# Nanobody variants against an HPr family phosphocarrier protein

A phenylalanine on a helix marked the modelled binding site, forming a hydrophobic patch with a second phenylalanine beside several glutamates. The target was an HPr family phosphocarrier protein from Atopobiaceae, and the binder was a nanobody (VHH). All structures were computed rather than measured, so every effect on binding is a prediction.

Target sequence: MAEKSFQYMVTDAAGLHARPASDLSKFAKSLGSKVTLVKGDKRVDAKSVLMIMAAGVSQGNTVTFEVSGDDAEREAAELEEFCKQNL

Starting nanobody: QVQLVESGGGVVQPGRSLRLSCAASGSISSIISMGWYRQAPGKQRELVASILSRTGETNYADSVKGRFTISRDNSKNTMYLQMNSLKPEDTAVYYCYAASLSYGYDGSLKVYKYWGQGTQVTVSS

The two are predicted to dock like this:
């Protein structure tokens, strides 16, 4: 099982709430890997809209995505590209 | 390697429509995202629209939402940008881009970006 992580600074004015949280959750659900969103001490399942919003991520905050699974390297790269285009 | 060729630009009056095409060739199975950027004189290149290979989900710049539509015909390896209700502010060189995922020389998986040559769109009375 492979693991890959990357950091991303959120640029959307809504942070990771409402529509950005829903979009992230949907994309993460399309991945076979486990996807963990990390902000400070909080570690949440990125496939859950409610958990994403509970992480309390605002515009300009930097978060870490941890991707774990057999295809983690590829899926982390795809997730990072998703973030650049949508968050 | 991915090659991108744009077409469909031109000069049109405000309120009219244009359809841009971007034909992709080469290592197209490695493409994870495609889209359109534009650059107006004196401005920085900006994202207009994008489409994700994995899900087909699209994203648009606020300035074009409701007027522009990105789509992809996988049988022709061609991406389109339908531009309706054109405004003078849409005047720019439009670039097709693709993000491709492939192994680098060090054996690690990397994202590579490819750009087309650009096609001029001019909206003027």

Residues are numbered sequentially along each chain, without an antibody numbering scheme. All mutations were in the nanobody, and each variant was built on and compared with the best design up to that point, called the baseline.

Variant 1 changed Ile32 to Asn in CDR1 and Leu101 to Asp in CDR3. Ile32 had rested against target Glu78 and Glu81, and Leu101 against target Arg74 and Ala77. The variant was predicted to bind far worse, and no reliable complex emerged. Losing two hydrophobic side chains and adding an acid near glutamates could each have contributed.

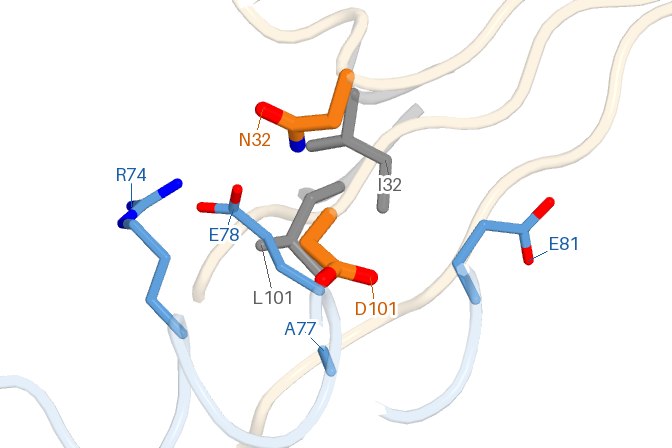
Ile32 to Asn and Leu101 to Asp overlaid on the earlier pose, with old side chains gray, new ones orange, and target Arg74, Ala77, Glu78 and Glu81 blue. In every panel, a dashed line is a polar contact in that particular model; the text goes by what most predictions agree on, which may be fewer bonds.

Variant 2 changed Glu57 to Leu and Asn59 to Ser, both in CDR2. Glu57 had grazed target Lys26 and Phe27, while Asn59 had hydrogen-bonded to the backbone of target Gln85. Once these mutations were made, the modelled interaction was strengthened, and both entered the baseline. Leu57 settled against target Phe82, Ser59 kept the backbone bond, and binder Lys65 no longer sat near the like charge of target Arg19. Leucine probably suited the aromatic patch better than an acid, although neither mutation was tested alone.

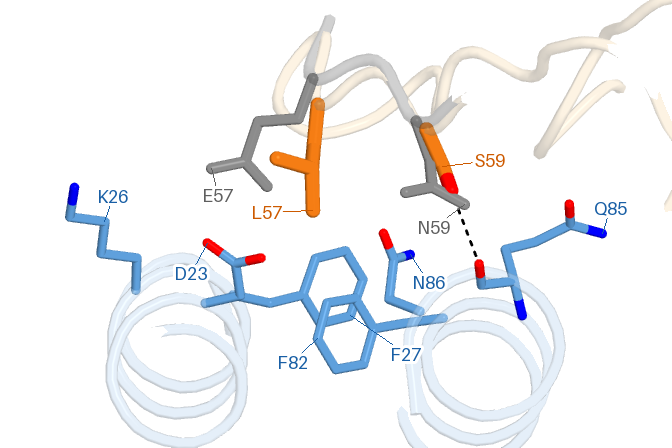
Glu57 to Leu and Asn59 to Ser, with target Lys26, Phe27, Phe82 and Gln85.

Variant 3 changed Ser33 to Asp in CDR1, where the serine had lain against target Glu81. Per the model, binding moved sharply downward from the baseline. The nanobody could not be placed with confidence, plausibly because the new carboxylate repelled that glutamate.

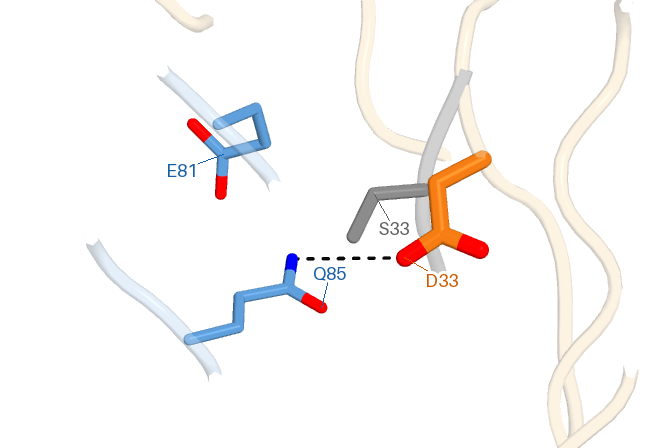
Ser33 to Asp, with target Glu81 and Gln85.

Variant 4 changed Ser33 to Asn and, in CDR2, Arg54 to Tyr. Ser33 had touched target Glu81. Arg54 had lain across target Phe27, Ser30 and Leu31, hydrogen-bonding to the Ser30 backbone and forming salt bridges with Glu75 and Glu78. With this pair, the binder was expected to bind far less avidly. No dependable pose resulted. Tyrosine cannot form those salt bridges, which offered a likely explanation, but the larger residue at position 33 may also have mattered.

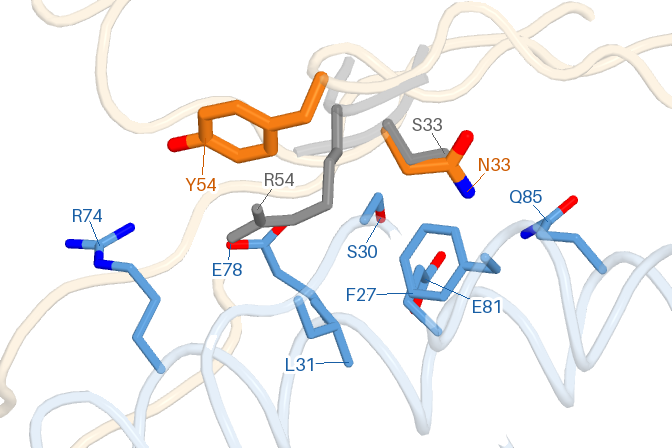
Ser33 to Asn and Arg54 to Tyr overlaid on the earlier pose, with target Phe27, Ser30, Glu78 and Glu81.

Variant 5 changed Ile32 to Leu and Leu101 to Pro. Ile32 had contacted target Glu78 and Glu81, and Leu101 target Arg74 and Ala77. The computed verdict was reduced binding. Leu32 kept both partners, but Pro101 made no consistent contact and the nanobody shifted. Binder Leu52 reached target Glu81, while binder Arg54 and Leu109 lost their packing against target Ser30 and Arg74, respectively. Proline, which is short and restricts the backbone, seemed the likelier cause.

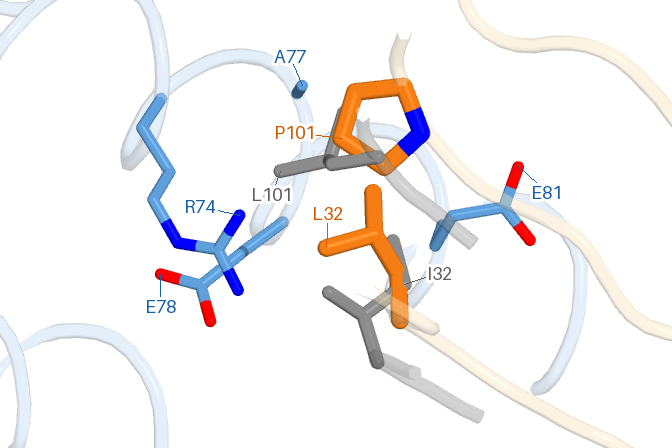
Ile32 to Leu and Leu101 to Pro, with target Arg74, Ala77, Glu78 and Glu81.

Variant 6 changed Leu101 to Phe, replacing the side chain that had met target Arg74 and Ala77. When the binder carried this mutation, its predicted affinity rose, and Phe101 joined the baseline. The ring lay against target Arg74, perhaps giving the long arginine side chain a broader surface to rest on. The gain came even though binder Arg54 now sat near that same positive charge.

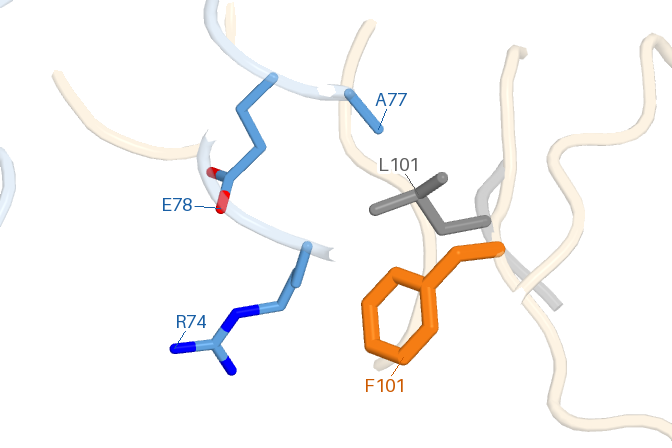
Leu101 to Phe, with target Arg74, Ala77 and Glu78.

Variant 7 changed Arg54 to His. The arginine had bridged to target Glu75 and Glu78 and engaged Phe27, Ser30 and Leu31, while lying close to target Arg74. This variant was predicted to bind much worse and yielded no trustworthy pose. Histidine is shorter and mostly neutral, so any relief from repulsion was probably outweighed by the loss of the salt bridges.

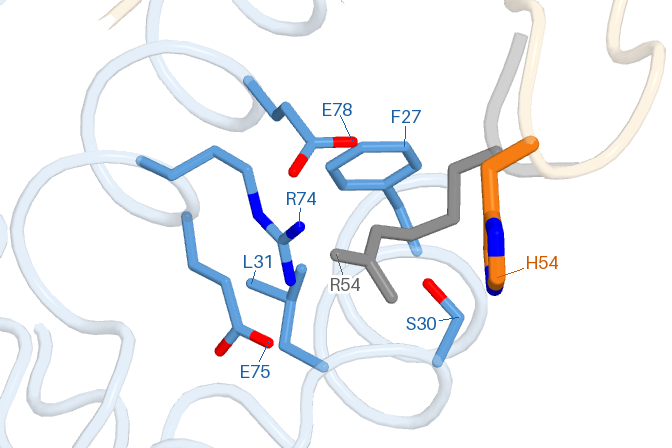
Arg54 to His overlaid on the earlier pose, with target Phe27, Arg74, Glu75 and Glu78.

Variant 8 changed Tyr97 to Ile in CDR3. In the baseline, the tyrosine had only brushed target Glu81 and Gln85. Once the mutation was made, the modelled interaction was severely undermined, leaving no reliable complex. Such light contacts did not explain so large an effect.

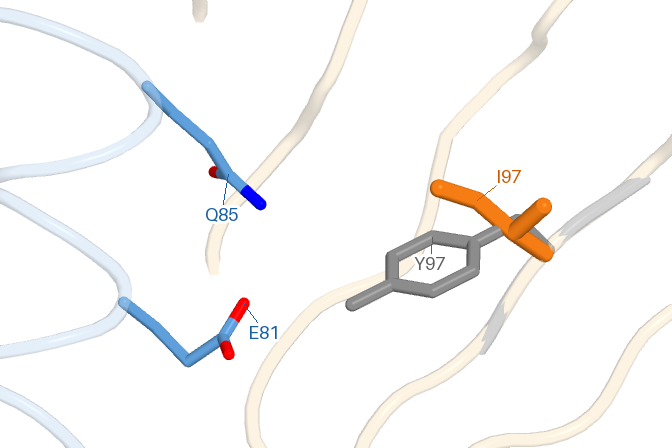
Tyr97 to Ile overlaid on the earlier pose, with target Glu81 and Gln85.

Variant 9 changed Ser33 to Tyr and, in CDR2, Leu52 to Gly. Ser33 had by now formed hydrogen bonds with target Glu81 and Gln85, and Leu52 had covered target Phe27, Glu81 and Phe82. Per the model, binding fell steeply, and the nanobody's placement became uncertain. Tyrosine may have crowded a small polar site, while glycine left no side chain to cover the aromatic patch.

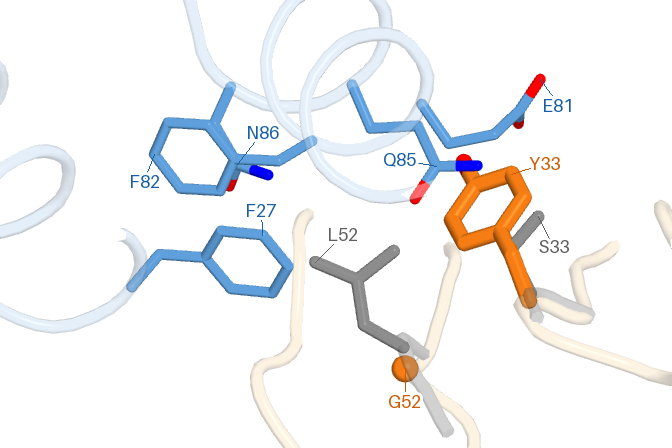
Ser33 to Tyr and Leu52 to Gly overlaid on the earlier pose, with target Phe27, Glu81, Phe82 and Gln85.

Variant 10 changed Leu52 to Met and, in CDR3, Leu109 to Ile. Leu52 had touched target Phe27, Glu81 and Phe82, and Leu109 target Glu73 and Arg74. With these mutations, the binder was expected to bind much less avidly. Met52 kept both phenylalanines but lost Glu81, Ile109 kept its partners, and binder Leu47 reached target Gln85. These modest differences did not account for the size of the drop.

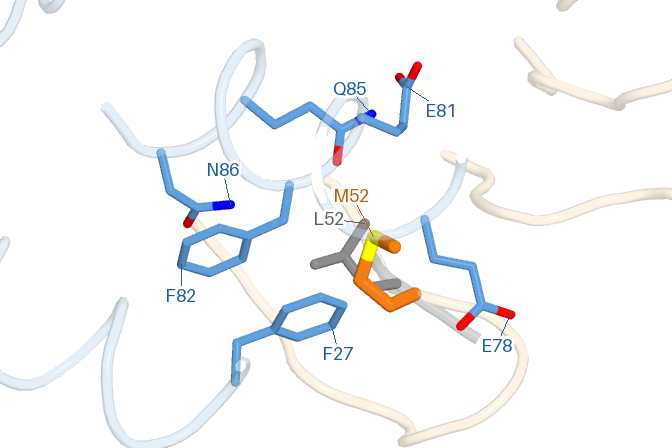
Leu52 to Met, with target Phe27, Glu81 and Phe82.

Variant 11 changed Leu52 to Trp and Leu109 to Ile, replacing the same leucines over the target's aromatic patch and beside its Glu73 and Arg74. The model's verdict was reduced binding. Trp52 added target Glu78 to its contacts, and Ile109 added target Ala77. Binder Leu47 and Tyr97 met target Gln85, and binder Lys113 formed a salt bridge with target Glu81. However, binder Ser33 lost its hydrogen bond to Glu81, and binder Ser50 lost its hold on Gln85. The bulky ring may have displaced polar contacts worth more than those gained.

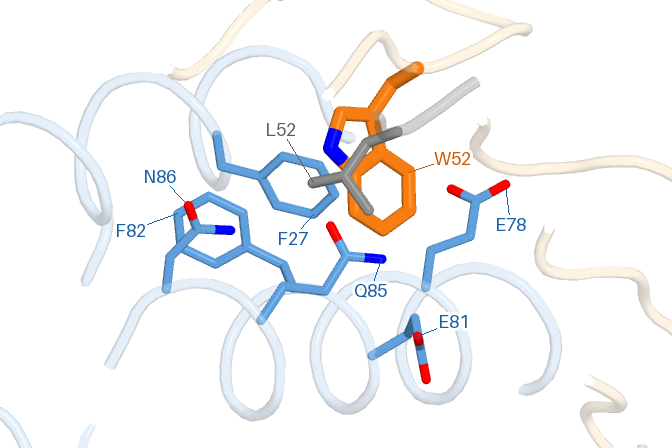
Leu52 to Trp, with target Phe27, Glu78, Glu81, Phe82 and Gln85.

Variant 12 changed Leu57 to Ile and Phe101 to Leu. Leu57 had leaned on target Phe82, and Phe101 on target Arg74. When the binder carried both, its predicted affinity fell. Ile57 touched target Lys26 as well as Phe82, and Leu101 touched target Arg74 and Ala77. Binder Arg54 was no longer near Arg74 but lost its salt bridge to target Glu75. Undoing variant 6 probably contributed, leaving the effect of Ile57 unclear.

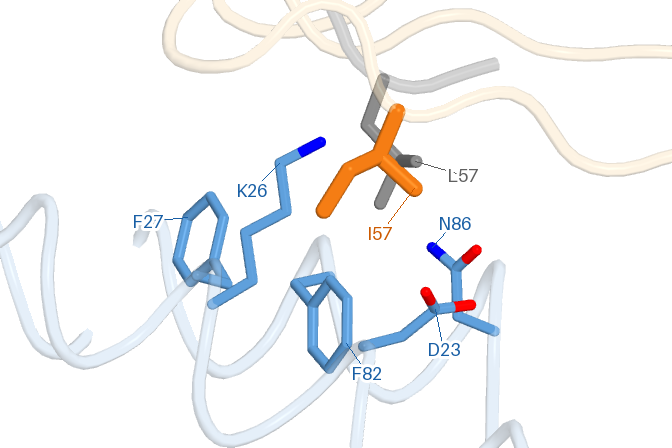
Leu57 to Ile, with target Lys26, Phe27 and Phe82.

Variant 13 changed Ser33 to Gln and Ser59 to Asn. Ser33 had hydrogen-bonded to target Glu81 and Gln85, and Ser59 to the Gln85 backbone. The variant was predicted to bind far worse, with no convincing pose. Because the starting design had accommodated Asn59, the longer side chain at position 33 was the stronger suspect.

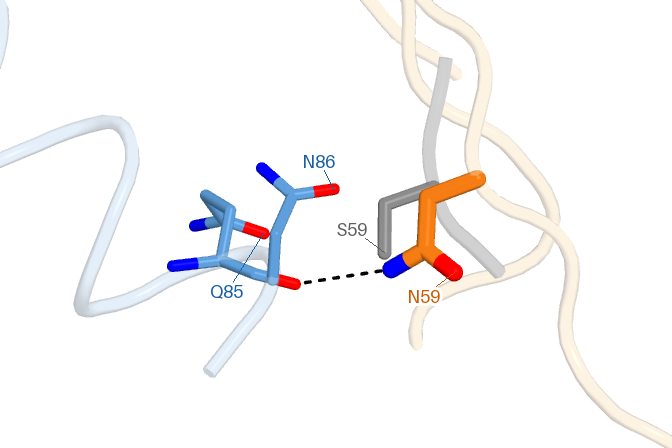
Ser59 to Asn, with target Gln85 and Asn86.

Variant 14 changed Tyr97 to Ile and Leu109 to Ala. Tyr97 had skimmed target Glu81 and Gln85, while Leu109 had pressed against target Glu73 and Arg74. Once both were made, the modelled interaction was strengthened, and this became the baseline. Ile97 had no lasting target contact, and Ala109 kept only Glu73. Binder Ser29 gained a backbone hydrogen bond to target Arg74, and binder Phe101 reached Glu73. Binder Arg54 packed against target Glu75 and was clear of Arg74. Since Ile97 alone had fared so poorly on the same baseline, Ala109 made the difference in that setting, perhaps by giving the loops room to resettle. It was never tested with Tyr97.

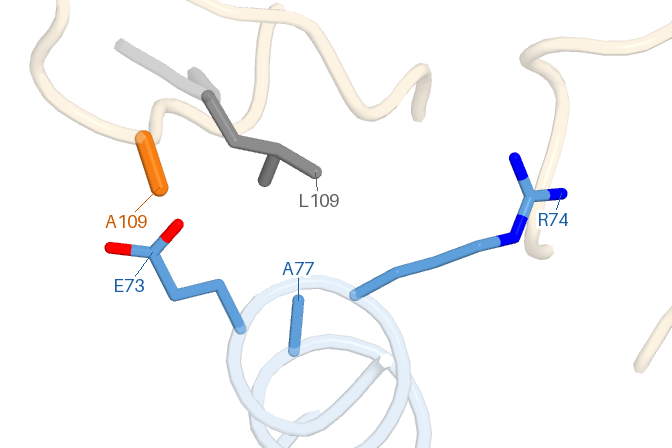
Leu109 to Ala, with target Glu73, Arg74 and Ala77.

Variant 15 changed Ile32 to Asn and Arg54 to Leu. Ile32 had rested on target Ala77, Glu78 and Glu81, and Arg54 had spanned target Phe27, Ser30, Leu31, Glu75 and Glu78. Per the model, binding moved far below the baseline, and no reliable complex formed. Leucine can supply neither salt bridges nor a side-chain hydrogen bond, and asparagine may have packed less well than isoleucine, but the effects could not be separated.

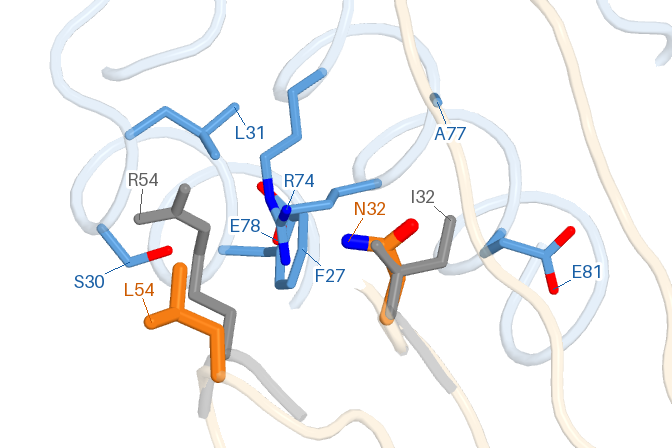
Ile32 to Asn and Arg54 to Leu overlaid on the earlier pose, with target Phe27, Ala77, Glu78 and Glu81.

Variant 16 changed Arg54 to Lys. The arginine had paired with target Glu75 and Glu78, bonded to the Ser30 backbone and touched Phe27 and Leu31. With lysine, the binder was expected to bind far less avidly. Lys54 retained only the Leu31 contact and the Glu78 salt bridge. Positive charge alone appeared insufficient, probably because arginine's flat, branched guanidinium group can engage several partners at once.

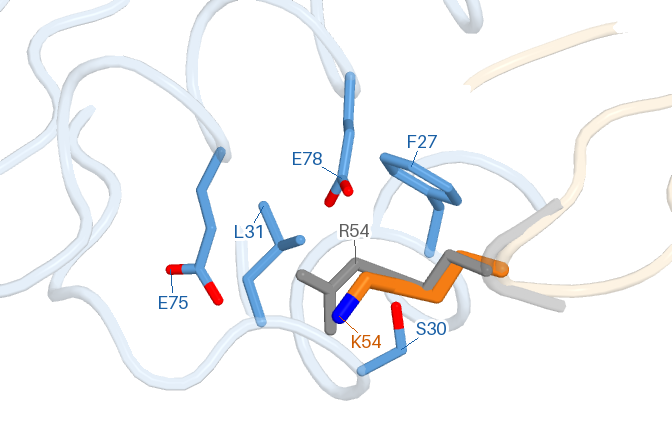
Arg54 to Lys, with target Phe27, Ser30, Leu31, Glu75 and Glu78.

The best design was variant 14, which carried Glu57 to Leu, Asn59 to Ser, Tyr97 to Ile, Leu101 to Phe and Leu109 to Ala. It was predicted to bind far better than the starting nanobody, and its interface was modelled with confidence.

Final nanobody: QVQLVESGGGVVQPGRSLRLSCAASGSISSIISMGWYRQAPGKQRELVASILSRTGLTSYADSVKGRFTISRDNSKNTMYLQMNSLKPEDTAVYYCIAASFSYGYDGSAKVYKYWGQGTQVTVSS

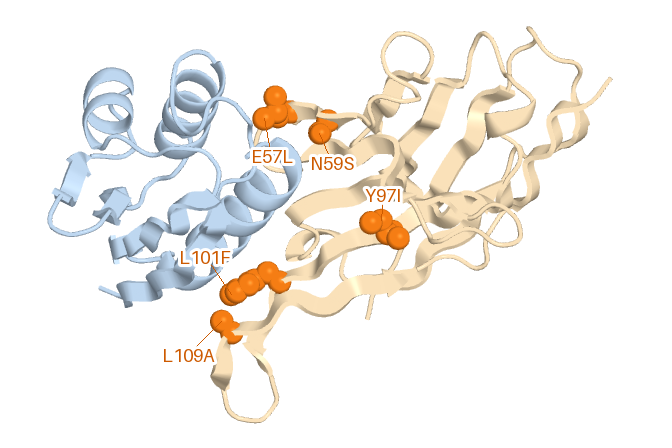
The whole final complex, with the target pale blue, the binder pale orange and side chains that differ from the start as orange spheres.

The predictions favored a binder that covered the target's aromatic patch and engaged the polar residues around it. Arginine at binder position 54 linked target Glu75, Glu78 and the Ser30 backbone. Leucines at 52 and 57 covered target Phe82, with Leu52 also on Phe27, and isoleucine at 32 lay along target Ala77, Glu78 and Glu81. Small serines supplied hydrogen bonds, from position 33 to target Glu81 and from 50 and 59 to target Gln85. In CDR3, the models preferred phenylalanine at 101 against target Arg74, and alanine at 109 together with isoleucine at 97.

The predictions argued against replacing binder Arg54, even with lysine, placing an acid at 33, or introducing Ile97 while keeping Leu109. They also disfavored variants that enlarged Ser33, replaced Ile32 or Leu52, or put aspartate or proline at 101, although that evidence came from paired mutations.